# Single-residue changes in a nanobody directed at a PTS EIIA type-4 domain

The nanobody covered a mostly helical surface of the PTS EIIA type-4 domain-containing protein from the Terrabacteria group. This surface combined nonpolar leucine, valine and methionine side chains with acidic residues, small polar residues and accessible backbone groups. All structures and binding outcomes described here came from computation, and none from experiment.

Target sequence: MKNMVLVTHADFARGILTSLDLVLGQVGHVDYVSITAKETIPEIASMIEEKVTGFGGTDPTVVLTDIAGGSTTQAAMQLLGNRRKVYLVTGLNLGLLLEIALLPLGEGEDADKGMLRMAIENSRASMYLVNDLVESQTDTDAPGDLGEL

Starting nanobody sequence: EVQLVESGGGVVQPGGSLRLSCAASGFTSSDSYLYWYRQAAGIERELIAAIRTKGITWYVDSVKGRFTISRDNSENTMYLQMNSLRAEDTGLYYCARRDVAWLGFRLLVSEPSWGQGTLVTVSS

Computed backbone of the complex, before any changes:
């Protein structure tokens, strides 16, 4: 069991959650923070903290930010090392979101981090130049079922 | 329903090797999350290794470098090669599986399926 908080520039978080809902159906224990040009880093950190504490309970929370090194990630880093189990992952995309949404977190910090690292690698492995599939097949009129490579 | 059957457990001396198998039968998908857990007497079950369809793997630190998880998608079978076995590796080893399939625009994810376990005993 886990909670998720998406933290993005503008409406990206809201938009990508509509894609998640389409693909998986209603996903519980998810919230988001959208930033604009108006918020300072401390203000963004407070907004994230409010969402994380709003879930209640003792389940871990994965905070997913859009861009490494951006204000979303810098603000989210302020939550690391407190008593709440918060994991911070950056580079949000739909593939990463799907992998993390399906993870069985809550088995301890070492297992949780290991599962998150695996989810990140799985999402990266699903990004490829589809044109390269021609070189991995010998049949130019292959069936349309190539999504699982 | 998916049925999982572990095999390959047994008694082995410290420093020895075993290869565990987890065969899946019933309705399975081509895309899945596969796991090995172990449970020593009086201790909660521990996740020790995981593999995704594309061969991405994870290991708990206590088994890294000694254990290797693999899968044969054509046989619907997952393996755990266990080398340099130690007394603390003694326990009941379980496989677990979640299947993932597209149905139109929906991604369907199965409830976890569990095997009954295979016993590994490391003793002199």

Residues were numbered sequentially along each chain, without an antibody numbering scheme. All three complementarity-determining regions (CDRs) of the starting nanobody touched the target. Each design introduced one change into the incumbent, the best design up to that point, and was compared with it.

## 1. p.Trp58Lys

The CDR2 change p.Trp58Lys ranked worse than the starting design and was dropped. Binder Trp58 had rested against target Ala111 and Gly114, small residues that leave room for a flat ring on the helix. The variant could not be placed reliably, but a flexible, charged lysine plausibly covered this patch less well.

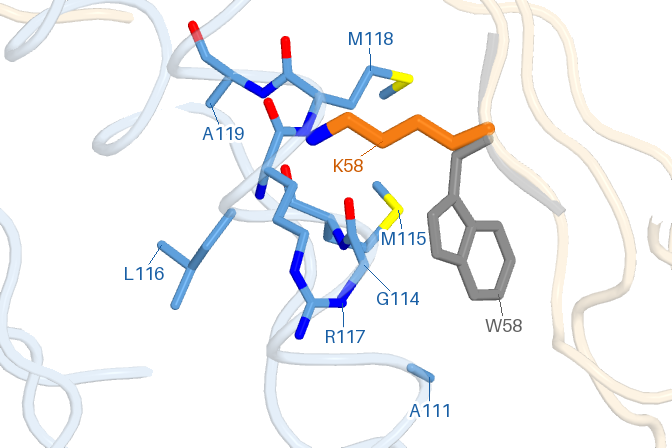
The p.Trp58Lys variant laid onto the earlier pose near target Ala111 and Gly114 to Ala119, with the old side chain gray, the new one orange and target residues blue. In every panel, a dashed line is a polar contact in that particular model; the text counts only contacts that most of the models share.

## 2. p.Leu107Phe

With p.Leu107Phe in CDR3, the modelled interaction got weaker. Binder Leu107 had formed a backbone-to-backbone hydrogen bond with target Val23 while its side chain lay against Leu24. No dependable pose emerged for phenylalanine, whose larger, rigid ring may have been incompatible with that close approach. Leucine was retained.

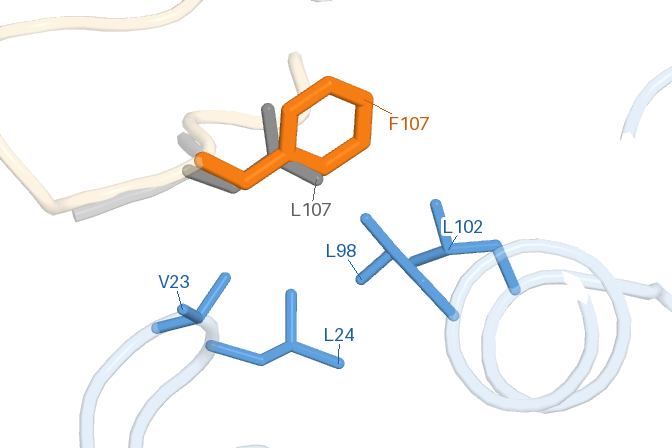
The p.Leu107Phe change beside target Val23, Leu24, Leu98 and Leu102.

## 3. p.Tyr35Met

The design carrying p.Tyr35Met in CDR1 was predicted to bind worse and was set aside. Binder Tyr35 had contacted target Met115. Methionine offered nonpolar surface without the ring or hydroxyl, but its pose was uncertain, so lost target contact could not be distinguished from disturbed packing within the nanobody.

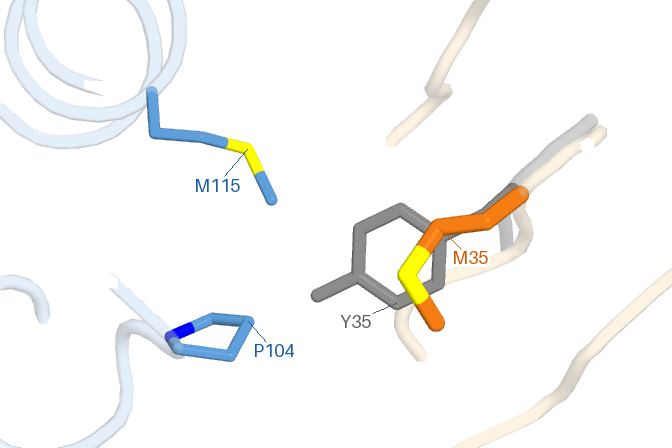
The p.Tyr35Met change with target Pro104 and Met115.

## 4. p.Trp102Tyr

The modelled interface deteriorated with p.Trp102Tyr in CDR3, and the incumbent stood. Binder Trp102 had covered target Val23. The smaller, more polar tyrosine may have shielded that valine less effectively, although there was no trustworthy pose in which to check this.

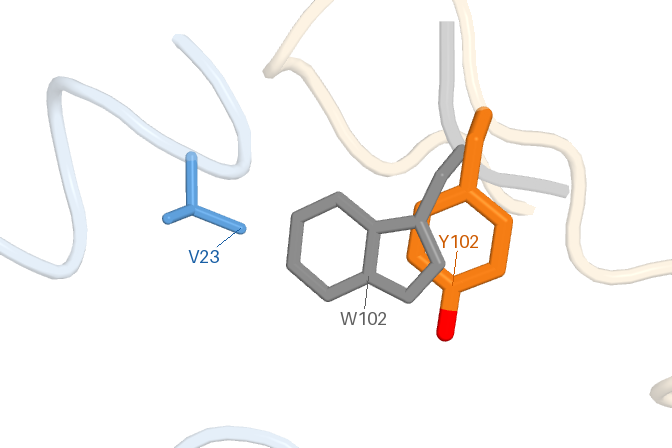
The p.Trp102Tyr variant superimposed on the earlier pose, next to target Val23.

## 5. p.Lys54Val

In CDR2, p.Lys54Val ranked worse and was not kept. Binder Lys54 had leaned on Leu149, the last residue of the target chain. The variant's position was unresolved. Short, branched valine may have lacked the reach of lysine, or a positive charge suited to the target's acidic tail.

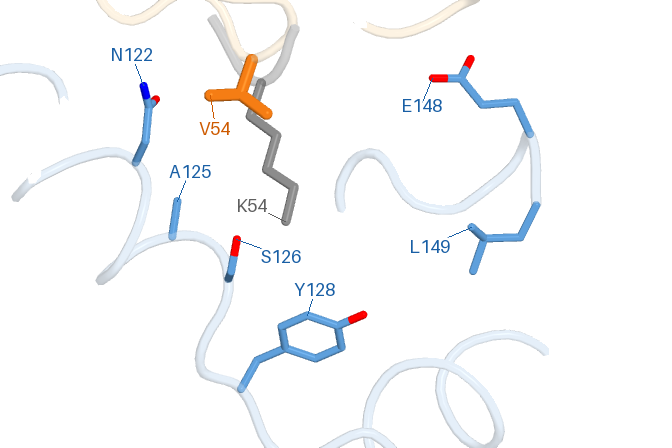
The p.Lys54Val change among target Asn122, Ala125, Ser126, Tyr128, Glu148 and Leu149.

## 6. p.Lys54Arg

At the same position, p.Lys54Arg ranked about level with the incumbent, and lysine stayed. Whether arginine preserved the contact with target Leu149 was unclear because the pose was unreliable. Taken with the valine result, this suggested that a long, positively charged side chain suited the position.

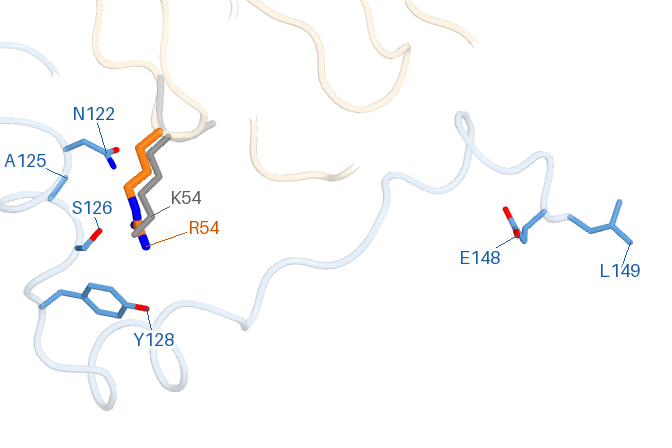
The p.Lys54Arg change among target Asn122, Ala125, Ser126, Tyr128, Glu148 and Leu149.

## 7. p.Arg98Pro

The CDR3 change p.Arg98Pro weakened the modelled interaction and was discarded. Binder Arg98 had donated a hydrogen bond to the backbone of target Leu102. Proline cannot supply that bond and also restricts the shape of the loop. Either effect could have mattered, and the variant gave no clear binding mode to separate them.

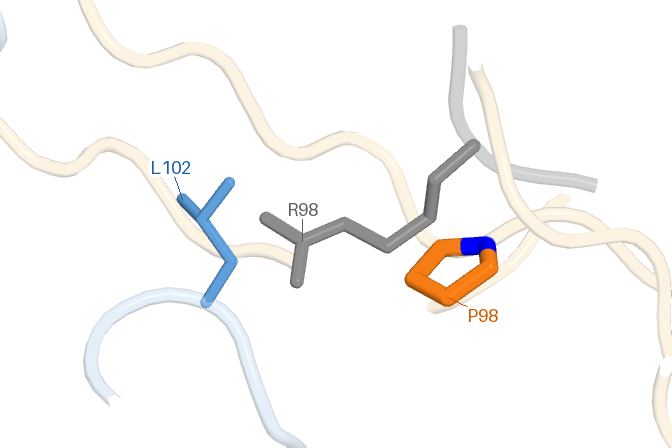
The p.Arg98Pro variant overlaid on the earlier pose, with target Leu102.

## 8. p.Leu107Ile

Predicted binding was worse with p.Leu107Ile, so leucine again remained. The original contacts with target Val23 and Leu24 could not be confirmed in the poorly defined complex. Isoleucine matches leucine in size but branches closer to the backbone, which suggested that shape mattered beside the main-chain hydrogen bond.

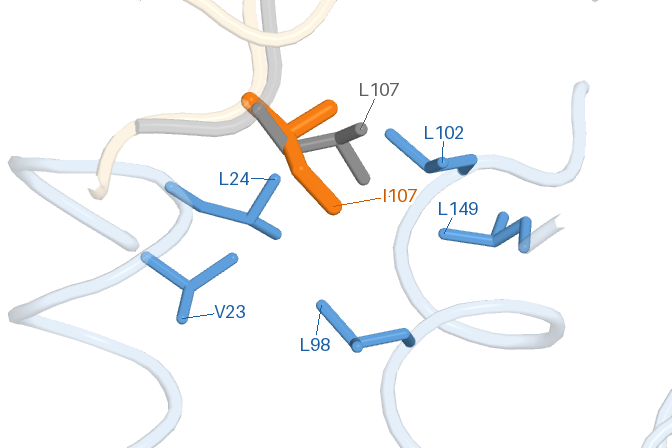
The p.Leu107Ile change with target Val23, Leu24, Leu98, Leu102 and Leu149.

## 9. p.Leu107Trp

The p.Leu107Trp design ranked worse and was dropped. The bulky indole yielded no credible arrangement to replace leucine's fit against target Val23 and Leu24. Since phenylalanine, isoleucine and tryptophan all fell short, hydrophobicity alone appeared insufficient at this binder position.

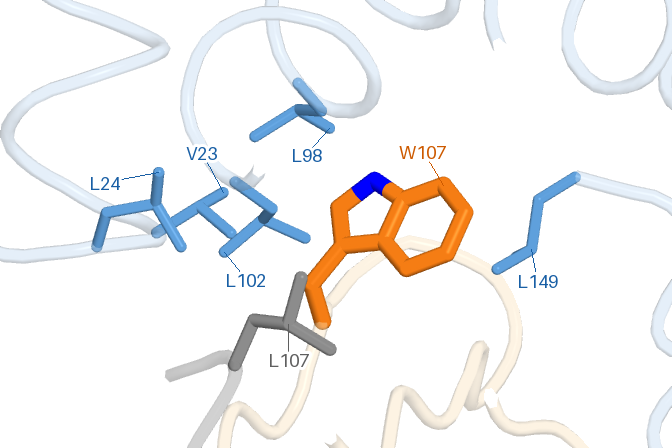
The p.Leu107Trp change with target Val23, Leu24, Leu98, Leu102 and Leu149.

## 10. p.Ser30Arg

Introducing p.Ser30Arg into CDR1 left predicted binding essentially unchanged, and serine was kept. Both side chains only grazed target Glu148, so the added positive charge did not establish a salt bridge. Elsewhere, binder Tyr35 lost its contact with target Met115 at no evident net cost.

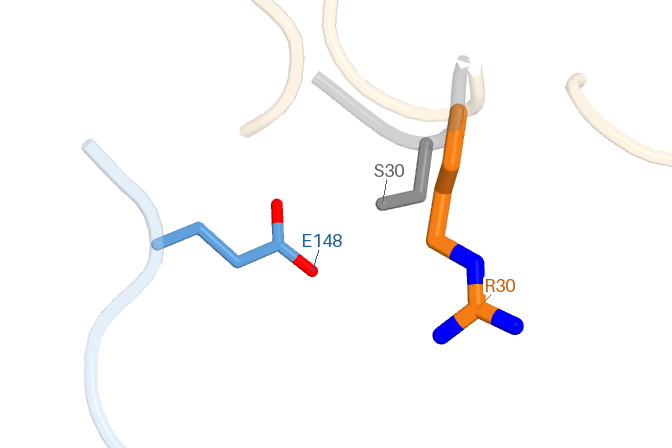
The p.Ser30Arg change near target Glu148.

## 11. p.Arg106His

With p.Arg106His in CDR3, the modelled interface deteriorated and the change was rejected. Binder Arg106 had hydrogen-bonded to the backbone of target Leu22. Histidine is shorter and usually neutral, and may have failed to support that bond, though the variant's placement was too uncertain to tell.

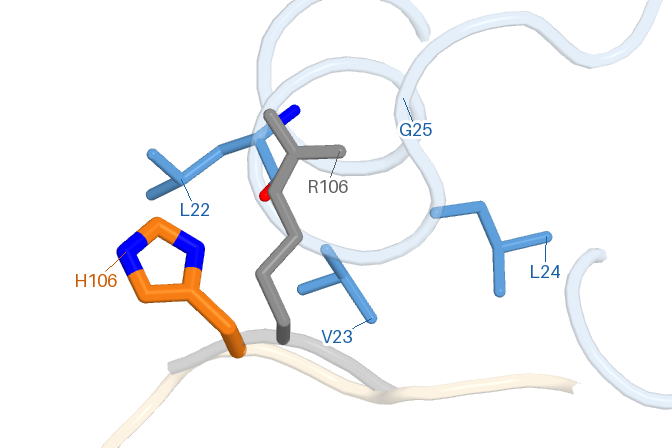
The p.Arg106His change beside target Leu22, Val23, Leu24 and Gly25.

## 12. p.Ile51Tyr

The CDR2 change p.Ile51Tyr ranked far better, and this design became the incumbent. Neither isoleucine nor tyrosine made a persistent contact with the target. Nearby, target Met115 gained contact with binder Trp58 and lost it with binder Tyr35. These shifts did not explain so large a gain, which may have arisen indirectly from the way tyrosine supported the CDR2 loop.

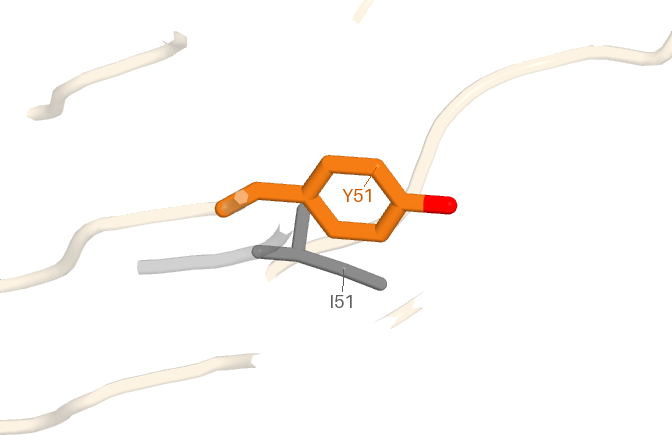
The p.Ile51Tyr change, with no target residue near enough to be drawn.

## 13. p.Trp58Thr

Made in the Tyr51 incumbent, p.Trp58Thr was predicted to bind far worse and was not adopted. Binder Trp58 had spanned target Ala111, Gly114 and Met115, whereas the threonine variant had no well-defined pose. In this sequence background, the interface apparently depended on the broad surface of the indole.

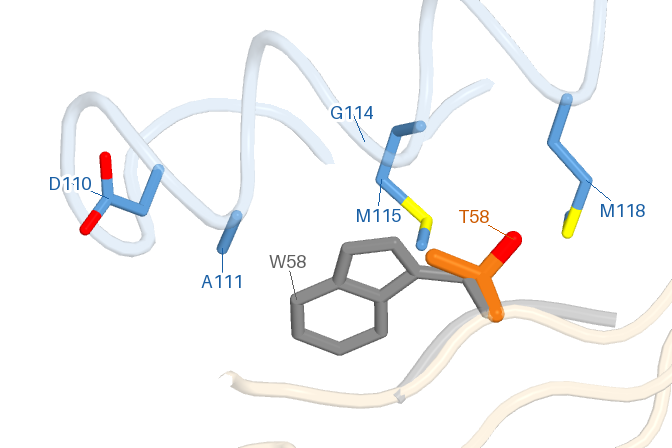
The p.Trp58Thr variant laid onto the earlier pose, with target Asp110, Ala111, Gly114, Met115 and Met118.

## 14. p.Arg52Ser

The modelled interaction got stronger with p.Arg52Ser in CDR2, which was carried forward alongside Tyr51. Binder Arg52 had formed a salt bridge with target Glu99 and touched Asn122. Serine gave up the salt bridge, but sat against Met118 and Asn122 and hydrogen-bonded to the latter.

Target Asn122 also gained hydrogen bonds with binder Thr53 and the backbone of Lys54, which now packed against it. A close approach of like charges, binder Asp61 and target Asp110, was absent from this model. The small serine probably let CDR2 settle nearer the helix, where the new polar network outweighed the lost ion pair.

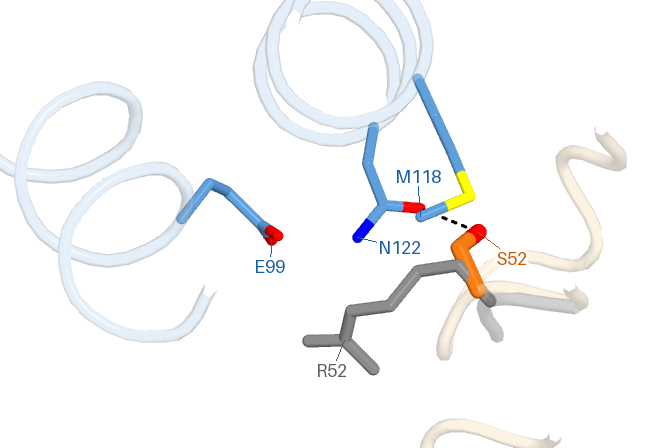
The p.Arg52Ser change with target Glu99, Met118 and Asn122.

## 15. p.Leu34Gln

The ranking hardly moved with p.Leu34Gln in CDR1, and the incumbent was retained. Neither residue engaged the target consistently, which fitted the neutral outcome of exchanging a nonpolar side chain for a polar one.

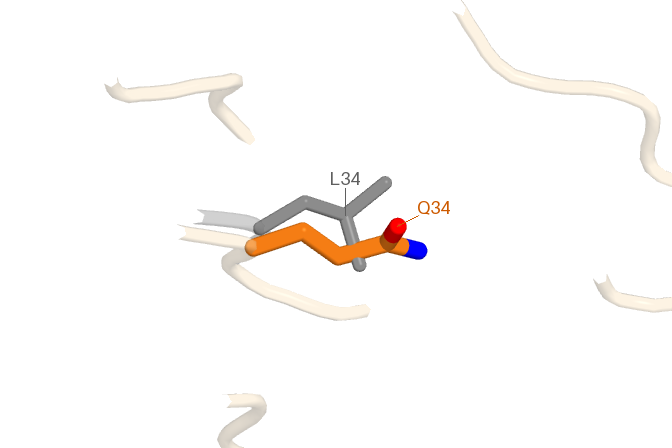
The p.Leu34Gln change, with no target residue within drawing distance.

## 16. p.Trp58Thr

Made in the incumbent carrying Tyr51 and Ser52, p.Trp58Thr improved the modelled interface and was kept. Tryptophan had lain across target Ala111, Gly114 and Met115. Threonine instead hydrogen-bonded to the Gly114 backbone and fitted against Gly114, Met115 and Met118. In the binder framework, Val60 gained contact with target Asp110 and Ala111, and the Asp61 backbone formed a hydrogen bond with Asp110. Binder Ala50 lost a contact with target Met115.

The same change had ranked far worse in design 13, which differed only in having arginine at position 52. Ser52 may have allowed a closer approach, so that a short side chain at position 58 could reach the helix and bring the framework along.

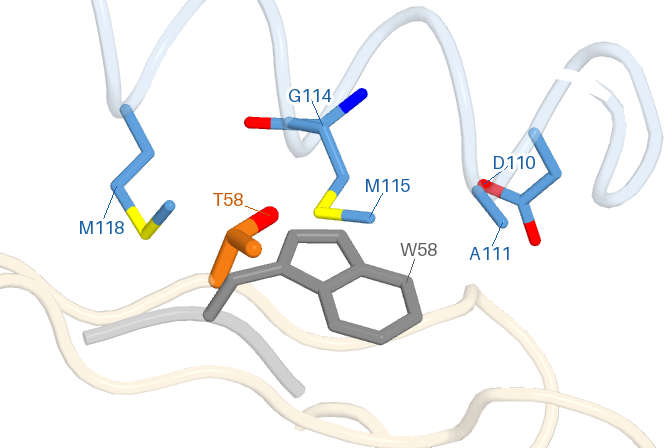
The p.Trp58Thr change with target Asp110, Ala111, Gly114, Met115 and Met118.

## 17. p.Phe105Ile

The design with p.Phe105Ile in CDR3 was predicted to bind about as well as the incumbent and did not replace it. Isoleucine met target Leu22 as phenylalanine had, suggesting that this nonpolar contact did not require an aromatic ring. A new hydrogen bond between binder Lys54 and target Ser126 brought no apparent net benefit.

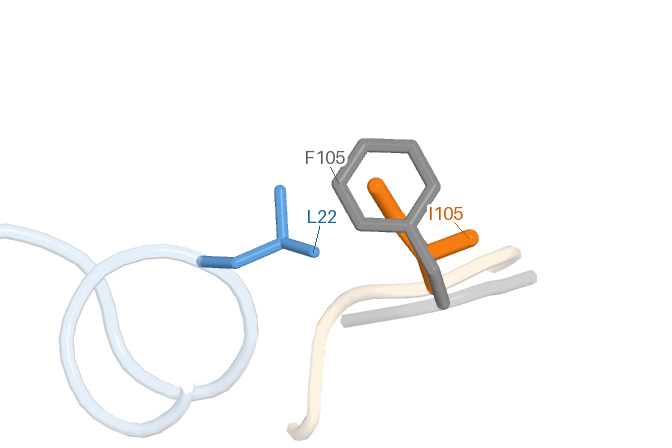
The p.Phe105Ile change next to target Leu22.

## 18. p.Tyr33Glu

With p.Tyr33Glu in CDR1, the modelled interaction became far weaker, and tyrosine was retained. Binder Tyr33 had hydrogen-bonded to target Glu99 and rested on Leu102. Glutamate lost both contacts and put a negative charge near Glu99, so repulsion probably compounded the loss. A hydrogen bond from binder Lys54 to target Ser126 appeared here too, but did not compensate.

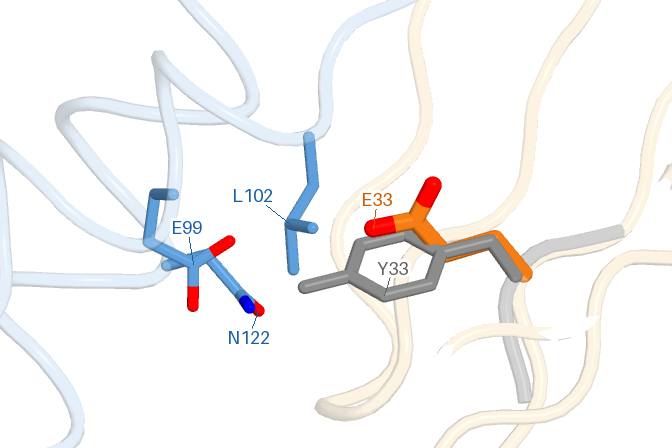
The p.Tyr33Glu change with target Glu99, Leu102 and Asn122.

## The best-ranked design

Design 16, combining p.Ile51Tyr, p.Arg52Ser and p.Trp58Thr, was the best overall. It ranked far better than the starting nanobody, and its interface was predicted with confidence.

Final sequence: EVQLVESGGGVVQPGGSLRLSCAASGFTSSDSYLYWYRQAAGIERELIAAYSTKGITTYVDSVKGRFTISRDNSENTMYLQMNSLRAEDTGLYYCARRDVAWLGFRLLVSEPSWGQGTLVTVSS

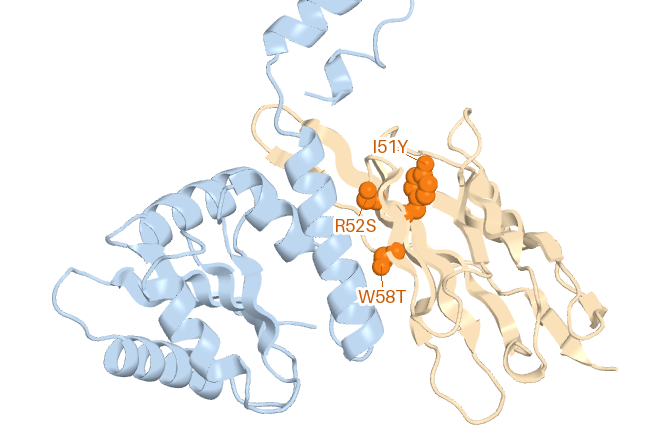
The whole final complex, with the target pale blue, the binder pale orange and the side chains that differ from the start shown as orange spheres.

## What the predictions favored

Along the target stretch from Asp110 to Ser126, the predictions favored a close-fitting CDR2 with small hydroxyl-bearing residues. Binder Ser52, Thr53 and the Lys54 backbone hydrogen-bonded to target Asn122, and binder Thr58 to the target Gly114 backbone. Binder Leu47, Ala50, Ile56 and Val60 added nonpolar packing. Threonine was preferred at position 58 only with Ser52, while tryptophan ranked better with Arg52. Tyrosine was strongly favored at position 51 despite lacking a steady target contact.

Around target Glu99 and Leu102, the preferred binder residues were Tyr33, offering both a ring and a hydroxyl, and Arg98, a hydrogen-bond donor. At target Leu22 to Leu24, the models favored binder Trp102, Arg106 and specifically leucine at 107, while position 105 accepted either phenylalanine or isoleucine.

The predictions argued against an acidic residue facing target Glu99, proline at binder position 98 and, in the starting background, methionine at 35, valine at 54 or lysine at 58. Binder Asp61 again lay near target Asp110 in the final model, a possible repulsion that no change tested directly. Overall, the predictions favored matched nonpolar shapes and short-range hydrogen bonds, many involving backbone, even at the expense of a salt bridge.